Scientist: The target is a RelE/ParE family toxin from a type II toxin-antitoxin system of Maricaulis. The site spans a helical surface and a stretch of strand, and the binder is a nanobody.

The target sequence: MSRPLVQQKAADADLLAAVDYYVLEAGEPVALRFVEAFGAACNHIAEWPETGSSRFGADLGLPGLRHWRIEGFPYAVFYIAHADQIDIWRVLHLGSDIPAWMIDP

The starting nanobody: QVQLQESGGGLVQPGGSLRLSCAASGDISGILAVGWYRQSPGKQRELVATILFTGRTIHVYSVKGRFTISRENAKNAWYLQMNSLKPEDTGVYYCHADSNINGRSWGQGTQVTVSS

Structure prediction before any mutation:
């Protein structure tokens, strides 16, 4: 059974900023596709939390940190899977300085 | 799981108005977008309007200026106000929700018929 997802405030802010970006720069249909792809990424994480990449966890001192790419977009959902819940930490552009964003938002 | 219940469909003359309602129940905490799709005879189901969790709205060109999607904050309900209805608007209207927890959900549909 899927664990509940708990979305952190920083991830809320990341998601809002990304949606606003796509509305302004690419139009509302693209922003809708982004939202749908974000939802699909979250559904995947809930079902298969061990499949996300752990590339950044050790470097940031955050054991268990994984990420899953939002399909069709250069963003990923960053999360930690606990025994009883999954914490969605950030939604970040993969071309950004991921370590800097995770240390000092 | 999200359950969606549409209401407000019916028969109306060209130029008339209808207001469709969609009430959501169940596990609604992860809803990212709620919208209306319609299916006309012989056509594929198509987007009409969507409201995102941010409050931004999307209306397809054929309904811009005539239809307005909105949300009532207190009721977990969404509305499609349809004005200046045309025979081309005839079809089954489906409420659709996209959730990061529960995936995609569809209502059962409500018939809108625009005929003299």
């Amino acid at each position: 059974m899927s664990r509940p997802l708990v979305q952190q405030k920083a991830a809320d802010a990341d998601l809002l900023a990304a949606v606003d970006y796509y509305v302004l720069e690419a139009g509302e249909p693209v922003a809708l596709r982004f939202v749908e792809a974000f939802g699909a990424a979250c559904n995947h994480i809930a079902e298969w939390p061990e499949t996300g990449s752990s590339r950044f966890g050790a470097d940031l001192g955050l054991p268990g940190l994984r990420h899953w790419r939002i399909e069709g977009f250069p963003y990923a959902v960053f999360y930690i899977a606990h025994a009883d819940q999954i914490d969605i930490w950030r939604v970040l552009h993969l071309g950004s300085d991921i370590p800097a964003w995770m240390i000092d938002p | 799981q999200v359950q969606l219940q549409e209401s407000g469909g019916g028969l109306v003359q060209p130029g008339g108005s209808l207001r469709l309602s969609c009430a959501a129940s169940g596990d609604i905490s992860g809803i990212l977008a709620v919208g209306w799709y319609r299916q006309s005879p012989g056509k594929q189901r198509e987007l009409v309007a969507t409201i995102l969790f941010t409050g931004r709205t999307i209306h397809v060109y054929s309904v811009k200026g005539r239809f307005t999607i909105s949300r009532e904050n207190a009721k977990n309900a969404w509305y499609l106000q349809m004005n200046s209805l045309k025979p081309e608007d005839t079809g089954v209207y489906y409420c659709h929700a996209d959730s990061n927890i529960n995936g995609r959900s569809w209502g059962q549909g409500t018939q809108v018929t625009v005929s003299s």

Colleague: Every structure and binding effect here is computed, so each is a plausible guess rather than a measurement. Residues are numbered sequentially along each chain, without an antibody scheme.

Scientist: What does the nanobody mutation L52F do in CDR2?

Colleague: Predicted binding is greatly reduced. Leu52 rests against target Val35, and with phenylalanine the nanobody has no reliable placement. The ring may be too bulky there.

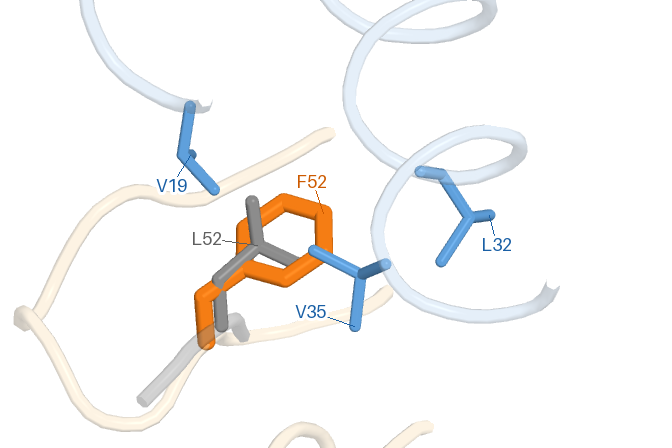
L52F near target Val19, Leu32 and Val35, with the old side chain gray, the new one orange and target residues blue. Here and below, any dashes link polar atoms that lie close in one sampled model; the text counts only contacts that most of the models share.

Scientist: And I58R, in the same loop?

Colleague: Computed binding drops sharply. Ile58 lies against target Glu28 and Leu32. Arginine could in principle pair with the glutamate, but the complex becomes uncertain, perhaps because a long, charged side chain fits poorly beside the leucine.

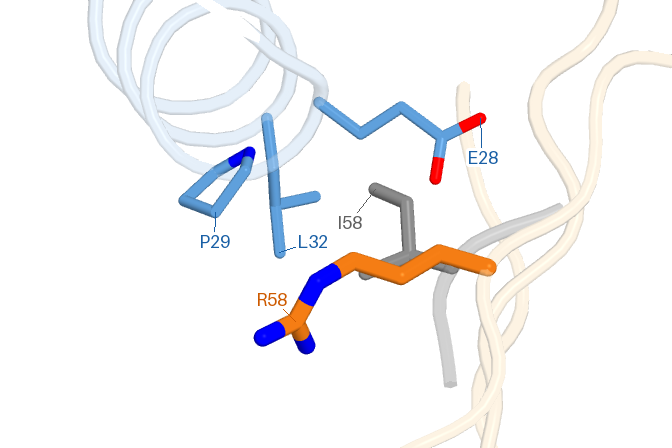
I58R beside target Glu28, Pro29 and Leu32.

Scientist: What about L32I, T54K and G103D together?

Colleague: The modelled interaction gets much weaker. Originally, binder Leu32 in CDR1 meets target Val35 and Phe38, Thr54 meets target Leu16 and Val19, and Gly103 grazes target Asn43. The variant has no dependable structure to show which mutation matters.

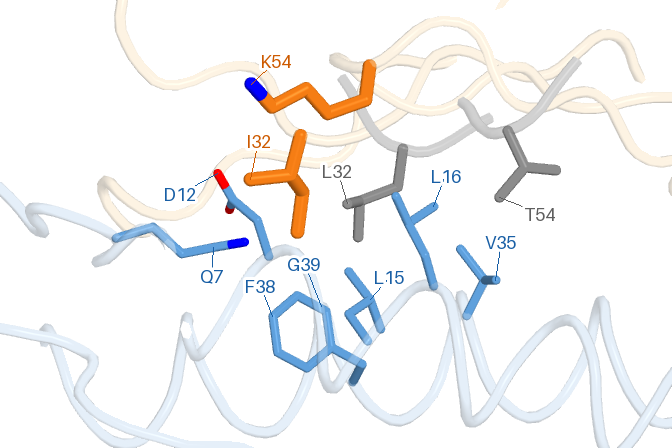
L32I and T54K with target Leu15, Leu16, Val35 and Phe38.

Scientist: And L32I alone?

Colleague: That suffices to reduce predicted binding greatly, leaving the pose unresolved. Isoleucine is similarly hydrophobic but branches nearer the backbone, so the fit against target Val35 and Phe38 probably depends on shape.

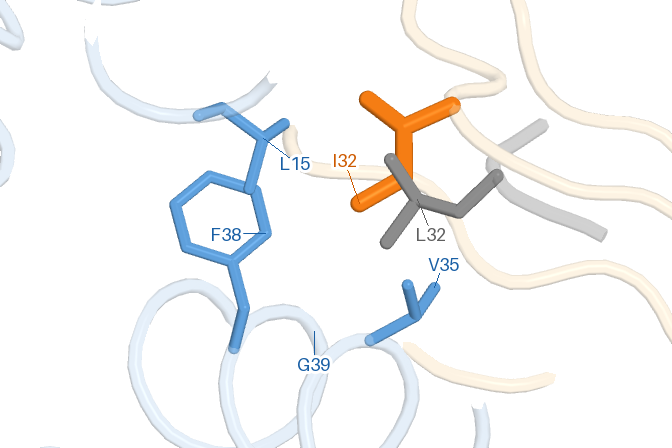
L32I facing target Val35 and Phe38.

Scientist: How does the variant with F53Y, S99T and G103S fare?

Colleague: Computed binding goes down. Phe53 contacts target Leu15 and Val19, while Ser99 and Gly103 in CDR3 only skim target Asn43. Tyrosine's hydroxyl may suit that nonpolar patch poorly, but the new placement is uncertain and the mutations are not separated.

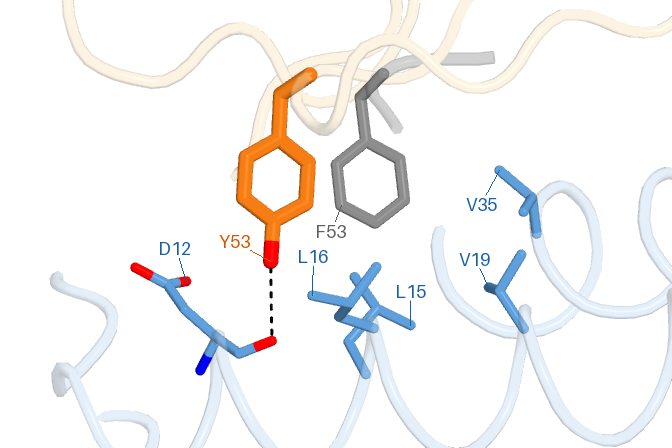
F53Y near target Leu15 and Val19.

Scientist: What of F53W with S99N?

Colleague: Predicted binding falls steeply, and no trustworthy arrangement emerges. Tryptophan might crowd target Leu15 and Val19 where phenylalanine fits, though the mutation beside target Asn43 could contribute.

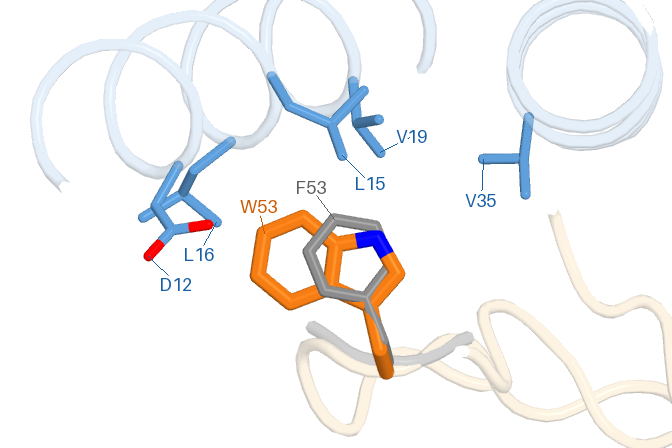
F53W overlaid on the earlier pose, near target Leu15, Leu16 and Val19.

Scientist: Suppose we combine T57G and D98I?

Colleague: Predicted binding is improved, and this becomes the working design. Asp98 holds a negative charge close to target Glu36, and isoleucine keeps the contact without the repulsion. That is the likeliest explanation, although T57G may help. Position 57 brushes target Glu28 before and after, and binder Arg56 gains a salt bridge to that glutamate.

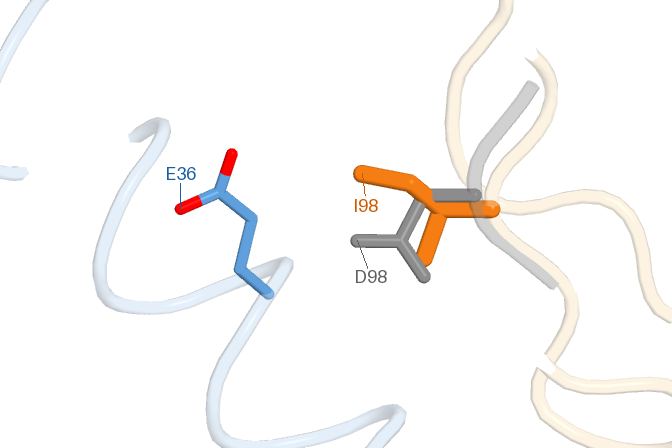
D98I next to target Glu36.

Scientist: What does R56I do on that background?

Colleague: The modelled interaction gets weaker. Isoleucine keeps arginine's contact with target Val23 but loses both the packing and the salt bridge with target Glu28, which plausibly accounts for the decline.

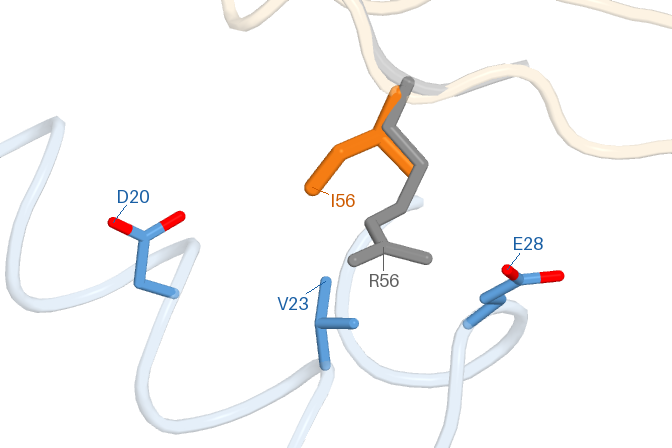
R56I with target Asp20, Val23 and Glu28.

Scientist: And T50F?

Colleague: Computed binding goes up, so Phe50 joins the working design. Threonine reaches target Leu32, whereas the ring also covers target Glu28. The nanobody framework engages too, with Tyr37 against target Leu32 and Leu47 against target Glu28 and Pro29. This broader packing apparently outweighs the contacts that binder Leu52, Phe53 and Arg56 lose with target Val35, Val19 and Val23, respectively.

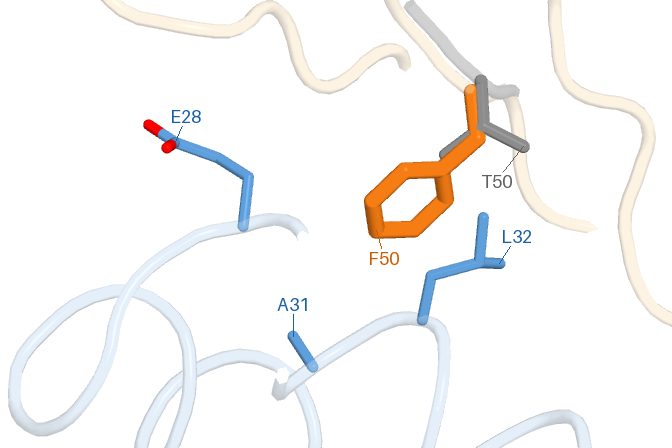
T50F beside target Glu28, Ala31 and Leu32.

Scientist: How does L52F behave with Phe50 present?

Colleague: Again predicted binding is greatly reduced, with no settled pose. Leu52 now leans on target Val19, so the ring is poorly tolerated in both settings, suggesting limited room.

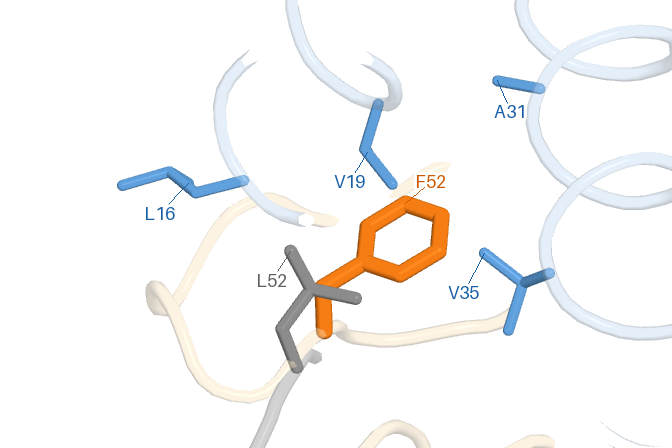
L52F among target Leu16, Val19, Ala31 and Val35.

Scientist: What happens with G103N?

Colleague: Computed binding declines. Glycine lightly touches target Asn43, while asparagine finds no lasting partner. Binder Asn100 loses its hydrogen bond to target Gln7, and Arg104 its packing and salt bridge with target Glu36. Glycine's backbone freedom may help CDR3 position those neighbors.

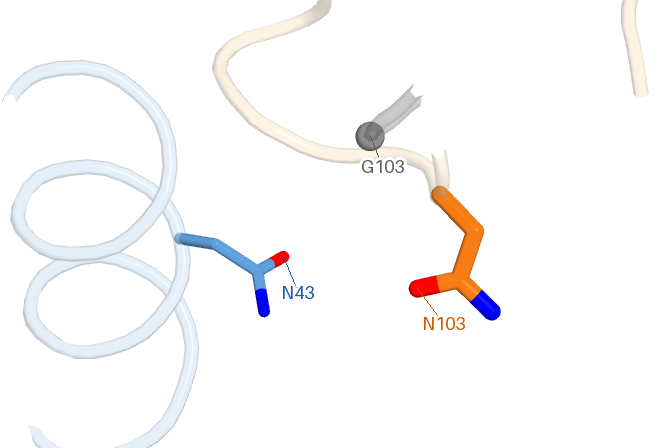
G103N near target Asn43.

Scientist: And F53L, S99R and G103L?

Colleague: The modelled interaction weakens drastically, and the new contacts cannot be trusted. In the working design, Phe53 meets target Asp12 and Leu15, while Ser99 and Gly103 sit at the edge near target Asn43. Losing the ring or enlarging those small residues could be responsible.

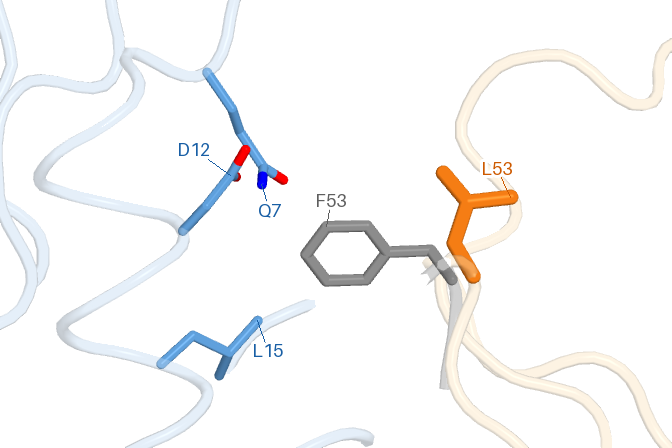
F53L overlaid on the earlier pose, near target Gln7, Asp12 and Leu15.

Scientist: What about L52F paired with N100K?

Colleague: Predicted binding is far lower, with no clear docking arrangement. Asn100 normally contacts target Leu5 and Cys42 and hydrogen-bonds to target Gln7. Since L52F alone causes a large loss, this says little about lysine.

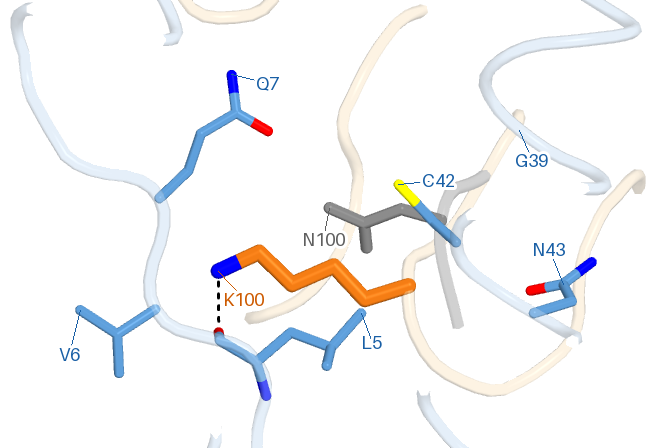
N100K with target Leu5, Gln7, Cys42 and Asn43.

Scientist: How about T54V and S99E?

Colleague: Predicted binding is essentially unchanged, so neither is kept. Position 54 trades target Leu16 for Asp12 and Leu15, and Glu99 makes no stable contact. Binder Leu52, His59 and Tyr61 gain target Val35, Leu16 and Val19, respectively. However, Phe53 loses its contacts and binder Leu32 leaves target Val35, so gains and losses seem to cancel.

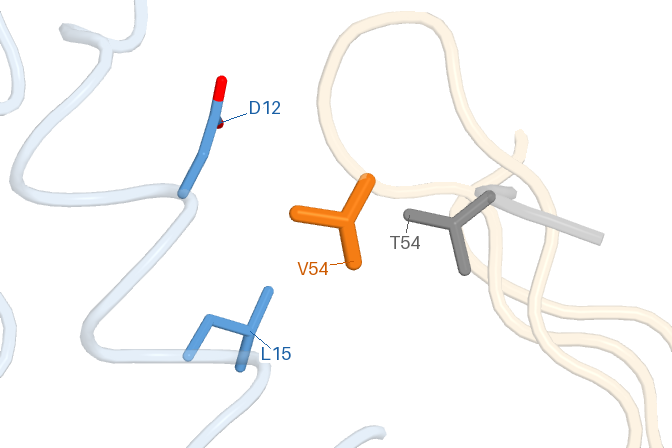
T54V beside target Asp12 and Leu15.

Scientist: What do R56S, N100F and G103L do?

Colleague: They weaken the modelled interaction. Arg56's salt bridge, now with target Asp20, gives way to hydrogen bonds from serine. Phe100 lies against target Gln7, Asp12 and Leu15 without asparagine's hydrogen bond, and Leu103 has no consistent partner. The nanobody moves, losing the framework contacts with target Glu28, Pro29 and Leu32, which may be the main cost.

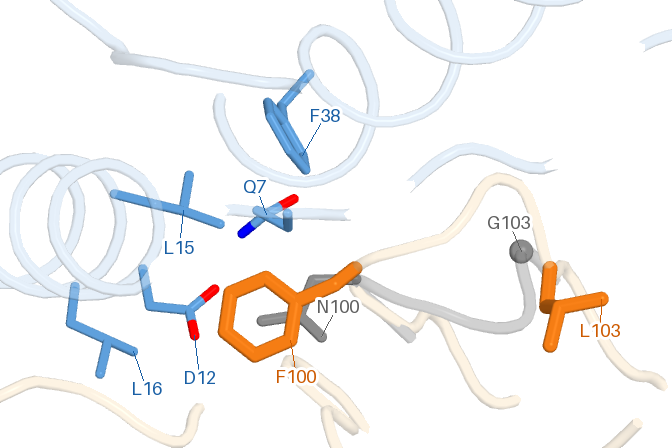
N100F and G103L with target Gln7, Asp12, Leu15 and Phe38.

Scientist: And A33V, F50P and R56Y?

Colleague: Computed binding goes down a long way, leaving the placement doubtful. Ala33 only brushes target Leu32 and Val35, but the other mutations remove the ring covering target Glu28 and Leu32 and the charge paired with target Asp20. Proline might also distort the backbone, though no single cause is isolated.

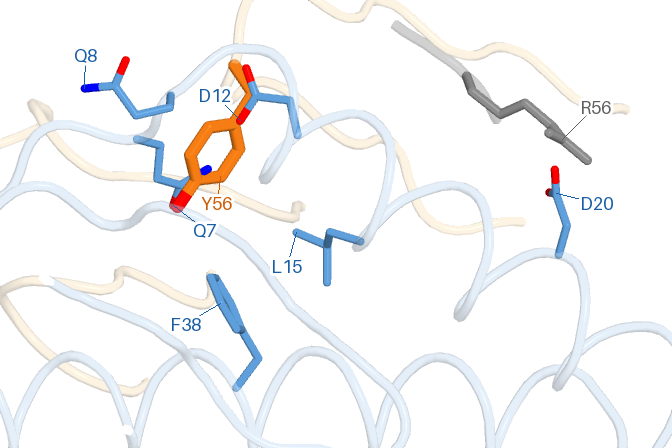
R56Y overlaid on the earlier pose, with target Asp12, Leu15 and Asp20.

Scientist: What does S99Y do by itself?

Colleague: Predicted binding is reduced. Serine skims target Gly39 and Asn43, tyrosine skims only Gly39, and binder Arg104 stops packing against target Glu36. The ring seems to disturb the loop while adding little.

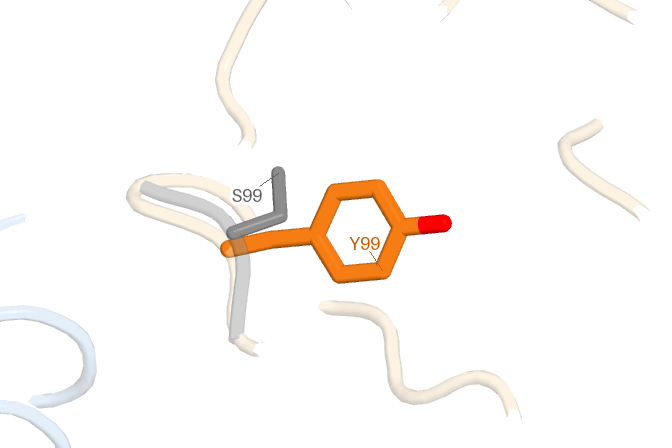
A close view of S99Y in the nanobody.

Scientist: And I101V?

Colleague: Computed binding stays about level, and Ile101 remains. Valine exchanges glancing contacts with target Leu5 and Asn43 for a backbone hydrogen bond to Asn43, without evident benefit.

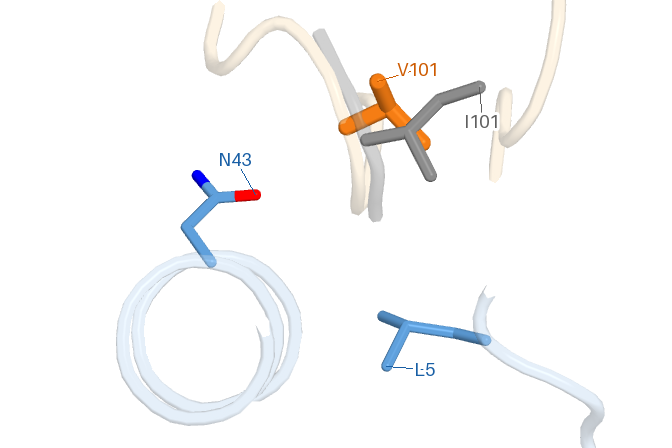
I101V near target Leu5 and Asn43.

Scientist: What about T54V, I58A and N100K together?

Colleague: The modelled interaction gets stronger, and all three are kept. Lys100 retains the hydrogen bond to target Gln7 and the contact with Cys42, loses target Leu5, and adds a backbone-to-backbone hydrogen bond with target Asn43. Val54 moves from target Leu16 to Asp12, while Ala58 gives up target Val23 and Glu28. Phe53's contacts and Arg56's salt bridge also disappear.

Binder Leu52, His59 and Tyr61 gain target Val35, Leu16 and Val19, just as in the neutral variant with T54V and S99E. The advantage may therefore come from Lys100, Ala58 or keeping Ser99.

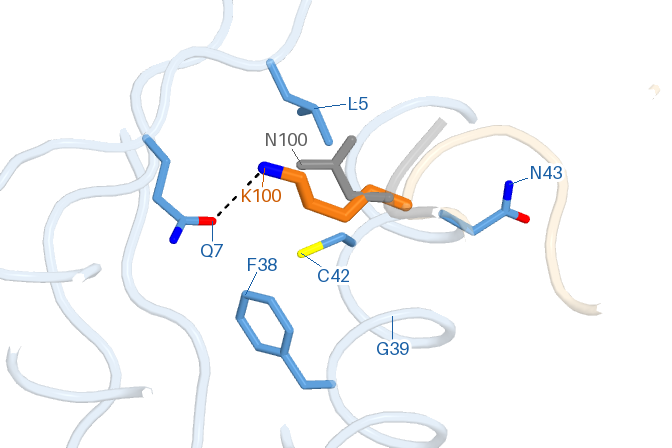
N100K beside target Gln7, Cys42 and Asn43.

Scientist: Which design is best overall?

Colleague: The one carrying T50F, T54V, T57G, I58A, D98I and N100K. Its predicted binding is greatly improved over the start, and its interface is modelled with confidence.

Its sequence: QVQLQESGGGLVQPGGSLRLSCAASGDISGILAVGWYRQSPGKQRELVAFILFVGRGAHVYSVKGRFTISRENAKNAWYLQMNSLKPEDTGVYYCHAISKINGRSWGQGTQVTVSS

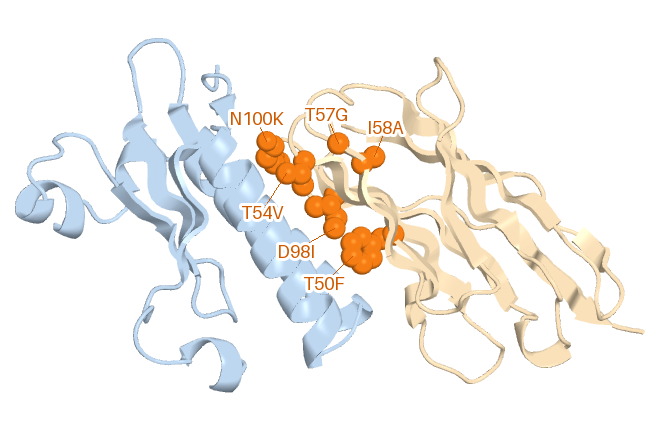
The final complex, with the target pale blue, the nanobody pale orange and side chains that differ from the start as orange spheres.

Scientist: So what does this target want from a binder?

Colleague: The predictions favor closely fitted hydrophobic side chains along the helices: binder Leu32 against target Val35 and Phe38, Leu52 against target Val19 and Val35, and an aromatic Phe50 over target Glu28 and Leu32, supported by framework Tyr37 and Leu47. Binder His59 and Tyr61 extend that surface across target Leu16, Val19 and Val23, with the tyrosine hydrogen-bonding to target Asp20.

Around target Glu36, they favor a nonpolar residue at binder position 98 and a positive Arg104. Position 100 appears to suit a side chain that can hydrogen-bond to target Gln7, and positions 99 and 103 seem best kept small. They disfavor isoleucine at binder position 32, phenylalanine at 52, arginine at 58 and, probably, a negative charge at 98.